User: The target is a DUF2849 domain-containing protein from Hyphomicrobiales, possibly just one domain of it: MKVITANRLLDGEAVWLGANVTWVERLAFAEVYEGKEAVADALTVARQAEADQKIVGAYDMDVTVEDGVIAAKRLRERIRAAGPTTHPQLGKQSGLASA
The starting binder is a nanobody: QVQLVESGGGSAQPGGSLRLSCAVSGSRDNIELIGWFRQAPGKQRELVARISVKYGKTNYADSVKGRFTISRDNGWNTVYLQSNSLKPEDSAVYYCNVVKYYPETRKVEFYWGQGTQVTVSS

Structure prediction before any mutation:
Amino acid sequence: MKVITANRLLDGEAVWLGANVTWVERLAFAEVYEGKEAVADALTVARQAEADQKIVGAYDMDVTVEDGVIAAKRLRERIRAAGPTTHPQLGKQSGLASA
Amino acid sequence: QVQLVESGGGSAQPGGSLRLSCAVSGSRDNIELIGWFRQAPGKQRELVARISVKYGKTNYADSVKGRFTISRDNGWNTVYLQSNSLKPEDSAVYYCNVVKYYPETRKVEFYWGQGTQVTVSS
Repeated sequence: MKVITANRLLDGEAVWLGANVTWVERLAFAEVYEGKEAVADALTVARQAEADQKIVGAYDMDVTVEDGVIAAKRLRERIRAAGPTTHPQLGKQSGLASA
Repeated sequence: QVQLVESGGGSAQPGGSLRLSCAVSGSRDNIELIGWFRQAPGKQRELVARISVKYGKTNYADSVKGRFTISRDNGWNTVYLQSNSLKPEDSAVYYCNVVKYYPETRKVEFYWGQGTQVTVSS
């Protein structure tokens, strides 16, 4: 099982491809893809978002789904998912990378 | 690191034209986007035009669509902003900007030139 992840160009934050071609700030809201064809189609959607200058560096990453909970398989991806965007509070400085 | 030097700013009459140039040199690895921002006194810096190196696709602010054209030479050594039908509200310092992306660290970085002044008389 895979999700698609990238960095948002507005602020450099980690994002995941959600339903309806949205880019969500939490792994929990990502769309899960199964099979090479579904992943390839999702990557095509992500490349269009790169071309449209919304995100950069799109790639697929391995996940498990346990009781409806999406978890990253790799430690690096778990750490990335647990960063500032996975602990949002009102007033987060989401524009730091864009400055 | 990447170095950006703007030129071509100056004064223009309303309806006039200016061609801005950005010389891109130094460390050029990991460049994703090159473009132009502007900042008028008392206002926030805003995107004017930007081009994707990988995809070649351009993006323009609504306020300049149809009047400004971003372009570049074949080697991406120089990026241009052809600014036509200039208005007093186009008066600002224009900055060249590069966006870099580093896959290993997943970092997005922004680099800026020193700016060139564009002044359109009222």
Where do they meet?

Advisor: The nanobody's CDR1 and CDR2 cover the target's Leu9, Glu50 to Gln53 and Val56. CDR3 reaches the target's Asn7, Gly12, Val56, Gly57, Tyr59, Arg76 and Glu77. Numbering is sequential along each chain, not an antibody scheme. All structures and changes in binding here are computed, not measured.

User: Each trial makes swaps in the parent, the best nanobody so far. What does R50H/E104P do?

Advisor: It is predicted to be deleterious. In the parent, CDR2's Arg50 hydrogen-bonds to the target's Gln53, and the backbone of CDR3's Glu104 to the target's Arg76. Histidine is shorter and proline constrains the backbone, but the variant has no reliable pose to show which matters.

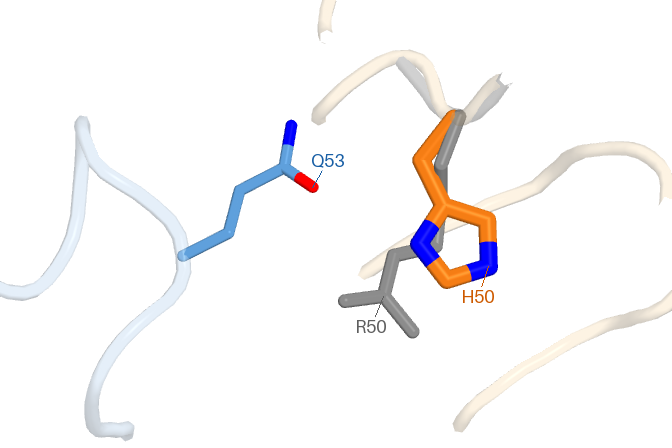
R50H by the target's Gln53, overlaid on the parent's pose, with the old side chain gray, the new orange and target residues blue. Dashes in these pictures mark polar contacts in a single prediction; some don't hold up in repeat predictions, and the text doesn't count them.

User: And E32L/Y101N?

Advisor: The prediction is strongly deleterious, with no dependable pose. CDR1's Glu32 rests on the target's Val56, while CDR3's Tyr101 covers the target's Asn7, Val56 and Gly57. A small, polar asparagine probably cannot replace that broad ring.

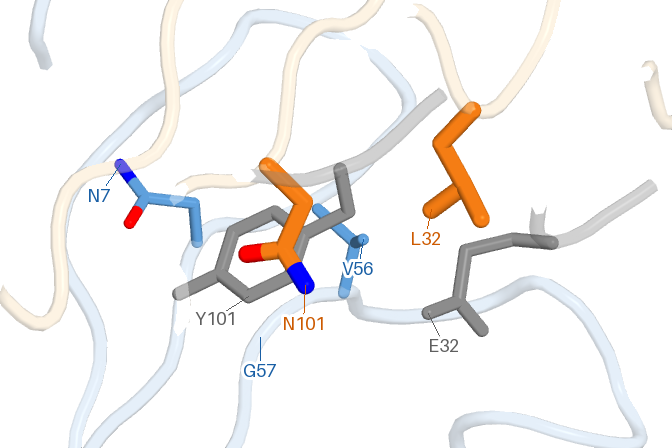
Y101N and E32L with the target's Asn7, Val56 and Gly57.

User: What about N59L/T105I?

Advisor: This pair is predicted to be beneficial and becomes the parent. In CDR2, Leu59 packs against the target's Gln53, which asparagine only grazed. The binder's Arg50 and Lys57 also gain packing, on the target's Gln53 and Ala51 respectively. CDR3's Ile105 loses threonine's faint contact with the target's Arg76, so tighter CDR2 packing is the likelier explanation.

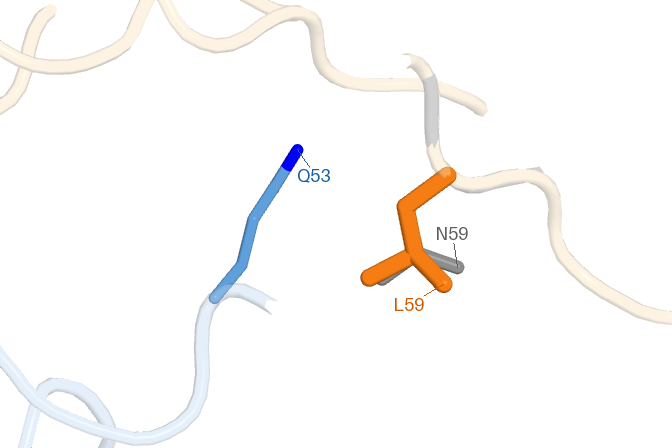
N59L beside the target's Gln53.

User: How does P103F/F110Y fare, both in CDR3?

Advisor: It is predicted to be beneficial, and both swaps carry forward. Phe103 lies against the target's Tyr59, where proline made no lasting contact. Tyr110 trades phenylalanine's packing on the target's Leu96 for hydrogen bonds to the target backbone at Leu9 and Gly12. The pose shifts, and the binder's Tyr101 gains a hydrogen bond to the target's Asn7. Either swap could be responsible.

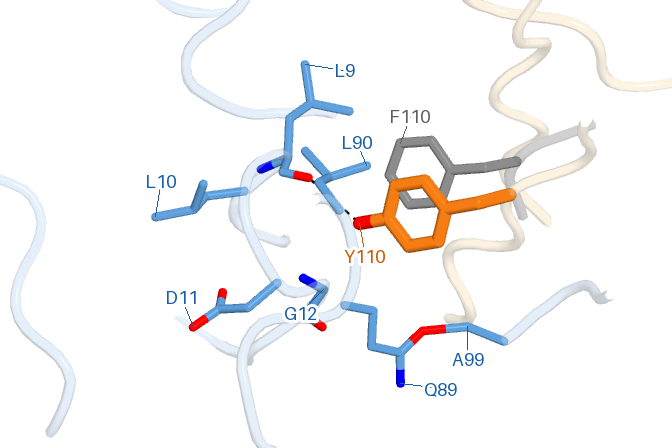
F110Y among target residues including Leu9 and Gly12.

User: What happens with Y101F/Y110M?

Advisor: The predicted effect is neutral, so the parent stays. Phe101 loses the hydrogen bond to the target's Asn7 but keeps all the ring's packing. Met110 gives up its backbone partners and only brushes the target's Leu9, where the binder's Val99 gains packing. Neither tyrosine hydroxyl appears essential.

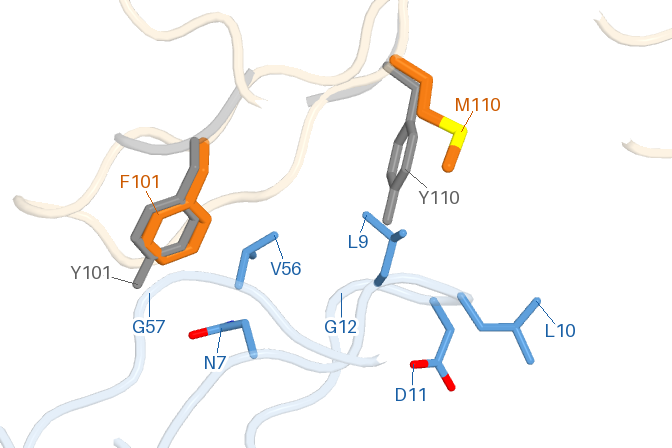
Y110M and Y101F with target residues including Asn7, Leu9, Gly12 and Val56.

User: And Y101P/Y111E?

Advisor: These are predicted to be strongly deleterious, and no trustworthy pose emerges. CDR3's Tyr111 has no persistent target contact. Proline at 101 removes the ring over the target's Asn7, Val56 and Gly57 and may distort the loop, making it the likelier cause.

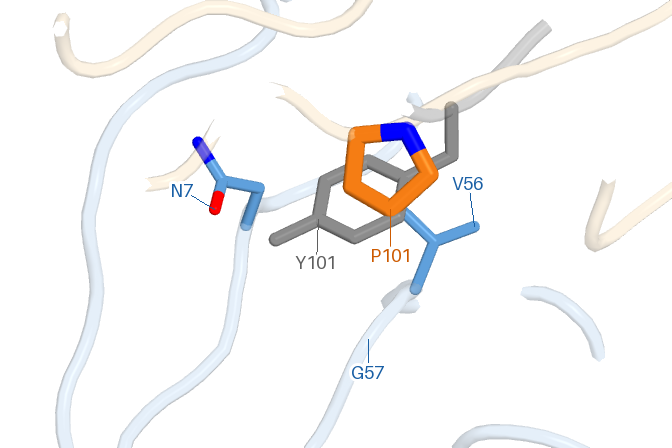
Y101P near the target's Asn7, Val56 and Gly57.

User: What of Y55D/R106I?

Advisor: The prediction is sharply deleterious, without a reliable pose. CDR2's Tyr55 hydrogen-bonds to the target's Glu50 and packs on it and Ala51, so aspartate would put like charges together. CDR3's Arg106 hydrogen-bonds to the target's Asn7 and Tyr59 and forms a salt bridge with Glu77. Isoleucine's side chain can make no such polar contacts.

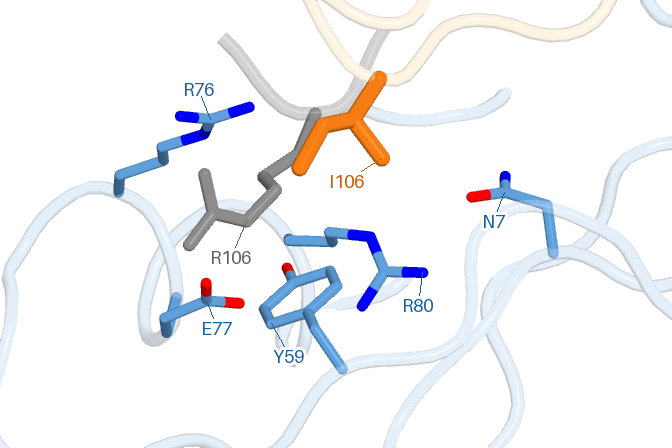
R106I with the target's Asn7, Tyr59, Arg76, Glu77 and Arg80.

User: How about S52I/R106P?

Advisor: This trial is also predicted to be strongly deleterious, leaving the pose uncertain. CDR2's Ser52 just touches the target's Gln53, and isoleucine may crowd it. Pro106 lacks both arginine's reach and a backbone NH, which could cost the bond to the target's Asn7.

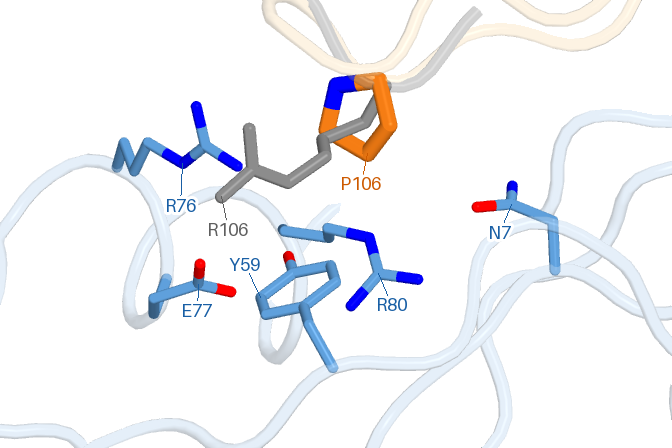
R106P amid the target's Asn7, Tyr59, Arg76, Glu77 and Arg80.

User: And R106I/E109D?

Advisor: A strongly deleterious effect is predicted. Ile106 still packs on the target's Tyr59 and Arg80, but the hydrogen bonds and salt bridge vanish. The binder's Tyr101 also loses the target's Asn7. CDR3 position 109 makes no stable contact either way, which suggests that nonpolar packing alone is insufficient at 106.

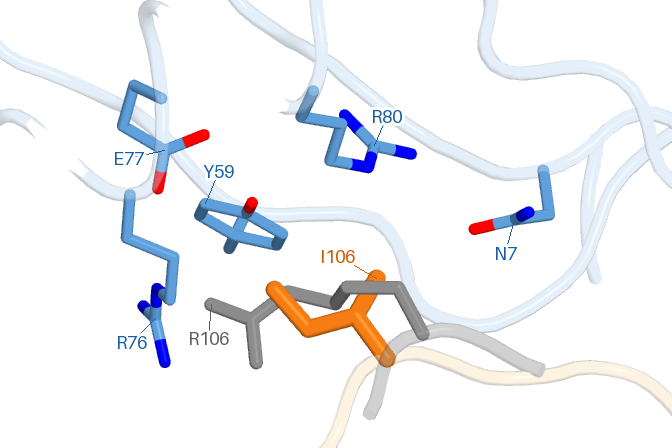
R106I facing the target's Tyr59 and Arg80, with Asn7, Arg76 and Glu77.

User: What does R50Q/Y110F do?

Advisor: It is predicted to be deleterious. Arg50 hydrogen-bonds to and packs on the target's Gln53, which the shorter Gln50 scarcely reaches. Phe110 exchanges its hydrogen bonds for packing on the target's Leu10 and Asp11. Since methionine at 110 was tolerated, losing Arg50 probably matters more.

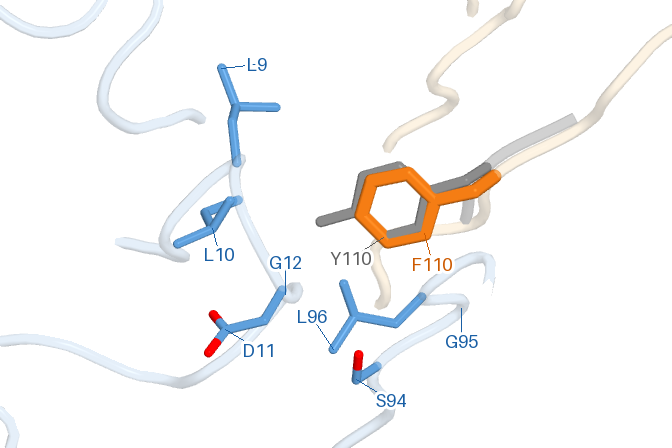
Y110F among target residues including Leu9, Leu10, Asp11 and Gly12.

User: And T58S/R106Y?

Advisor: The pair is predicted to be beneficial and forms the new parent. Tyr106 keeps the bonds to the target's Asn7 and Tyr59, adds one to Arg76, and packs on Tyr59, Arg76 and Arg80. The salt bridge goes, but so does a positive charge beside two target arginines. The pose shifts, and the backbone of the binder's Phe103 bonds to the target's Arg76. CDR2's Ser58, like threonine, only skims the target's Gln53, so tyrosine probably drives the gain.

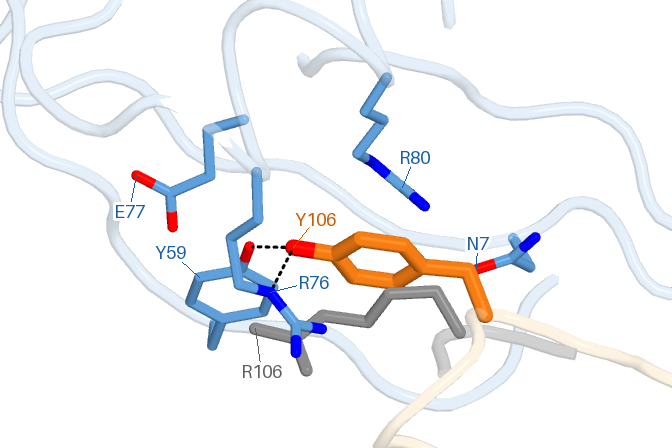
R106Y with the target's Asn7, Tyr59, Arg76, Glu77 and Arg80.

User: What about E32Y/Y106H?

Advisor: It is predicted to be strongly deleterious. Tyr32 packs on the target's Val56, as glutamate did. The smaller His106 keeps the target's Asn7, Tyr59 and Arg80 but loses Arg76, as does the binder's Phe103 in a shifted pose. Shorter reach may contribute, though these contacts do not fully explain so large a drop.

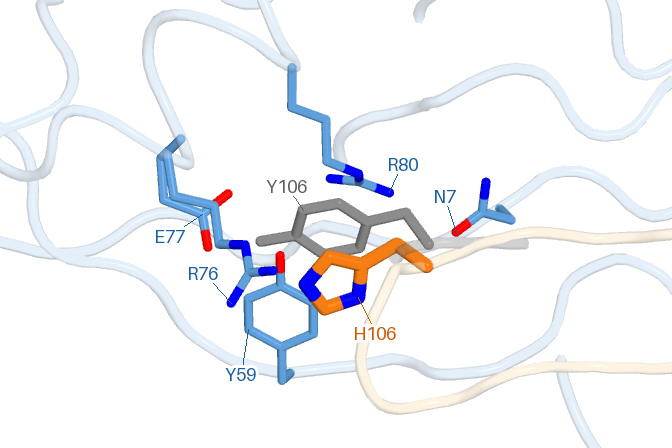
Y106H by the target's Asn7, Tyr59, Arg76, Glu77 and Arg80.

User: And V99D/Y101K?

Advisor: The prediction is severely deleterious, with no credible pose. CDR3's Val99 lightly touches the target's Leu9, and Tyr101 covers its Val56 and Gly57. Both swaps bring charge to largely nonpolar surface, where shedding water is likely costly.

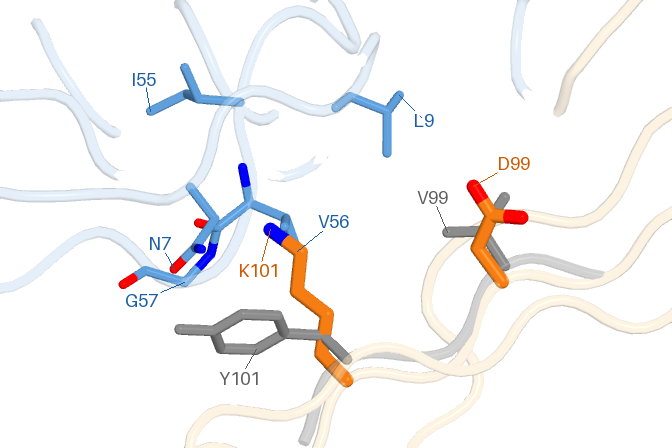
Y101K and V99D overlaid on the parent's pose, near target residues including Asn7, Leu9 and Val56.

User: How does L59F/Y101N fare?

Advisor: It is predicted to be strongly deleterious, and the pose is unresolved. Phenylalanine may fit the target's Gln53 less well than leucine. Still, Asn101 has now accompanied a large drop with two different partners, pointing to the missing ring.

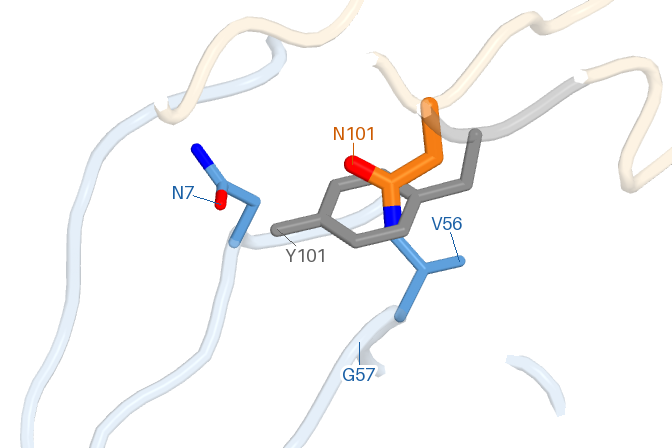
Y101N against the target's Asn7, Val56 and Gly57.

User: What about L59S/Y106D?

Advisor: These swaps are predicted to be strongly deleterious. Ser59 loses most of leucine's contact with the target's Gln53. Asp106 forms a salt bridge with the target's Arg80 and still bonds to Asn7, but loses Tyr59 and Arg76. The binder's Glu104 also loses its bond to the target's Arg76. The new charge pair apparently cannot offset these losses.

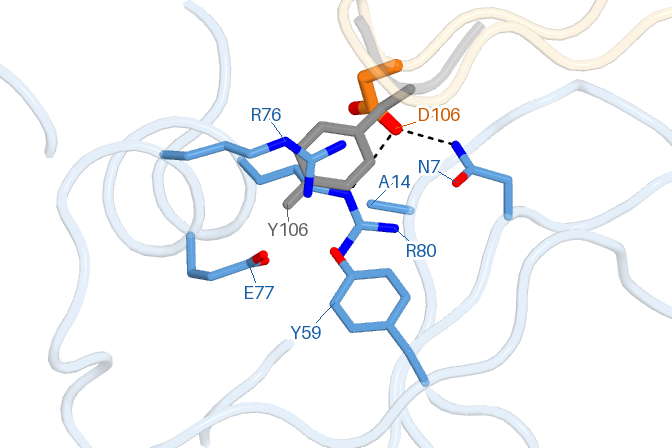
Y106D with target residues including Asn7, Tyr59, Arg76 and Arg80.

User: And L33M/Y101V?

Advisor: The predicted outcome is strongly deleterious, without a reliable pose. CDR1's Leu33 packs on the target's Leu9 and Gln53, and flexible methionine may fit less snugly. Valine at 101 is nonpolar but probably too small to span the target's Asn7, Val56 and Gly57.

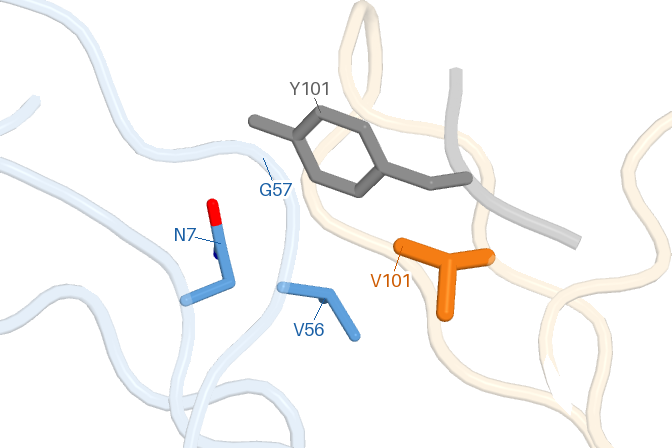
Y101V beside the target's Asn7, Val56 and Gly57.

User: Which design is best overall?

Advisor: The one carrying T58S/N59L/P103F/T105I/R106Y/F110Y, predicted to bind far better than the start, with a confidently modelled interface.
Its sequence is: QVQLVESGGGSAQPGGSLRLSCAVSGSRDNIELIGWFRQAPGKQRELVARISVKYGKSLYADSVKGRFTISRDNGWNTVYLQSNSLKPEDSAVYYCNVVKYYFEIYKVEYYWGQGTQVTVSS

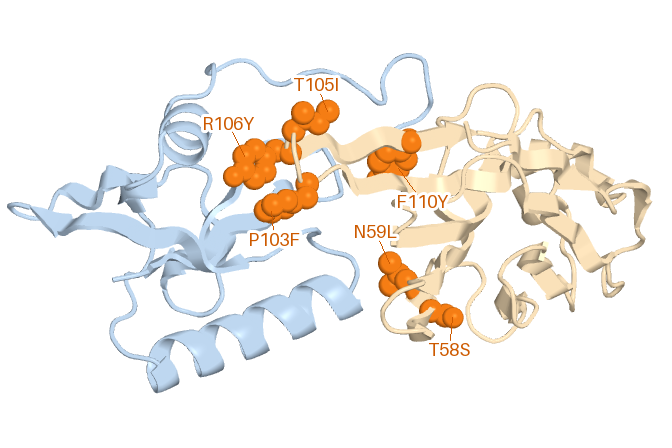
The final complex, with the target pale blue, the binder pale orange and side chains that differ from the start as orange spheres.

User: So what does this target want from a binder?

Advisor: The predictions favor an aromatic ring at binder position 101, over the target's Asn7, Val56 and Gly57. At 106 they favor a long, hydrogen-bonding side chain, best of all tyrosine, reaching the target's Tyr59, Arg76 and Arg80, with Phe103 alongside. Position 110 appears more tolerant.

In CDR2, they favor Arg50 and Leu59 around the target's Gln53. The best model also keeps the binder's Lys54 and Tyr55 at the target's Glu50, and Lys57 at its Asp52.

They disfavor nonaromatic residues at 101, shorter ones at 50, and isoleucine, proline, histidine or aspartate at 106. Because every swap came paired, these preferences for single positions remain inferences.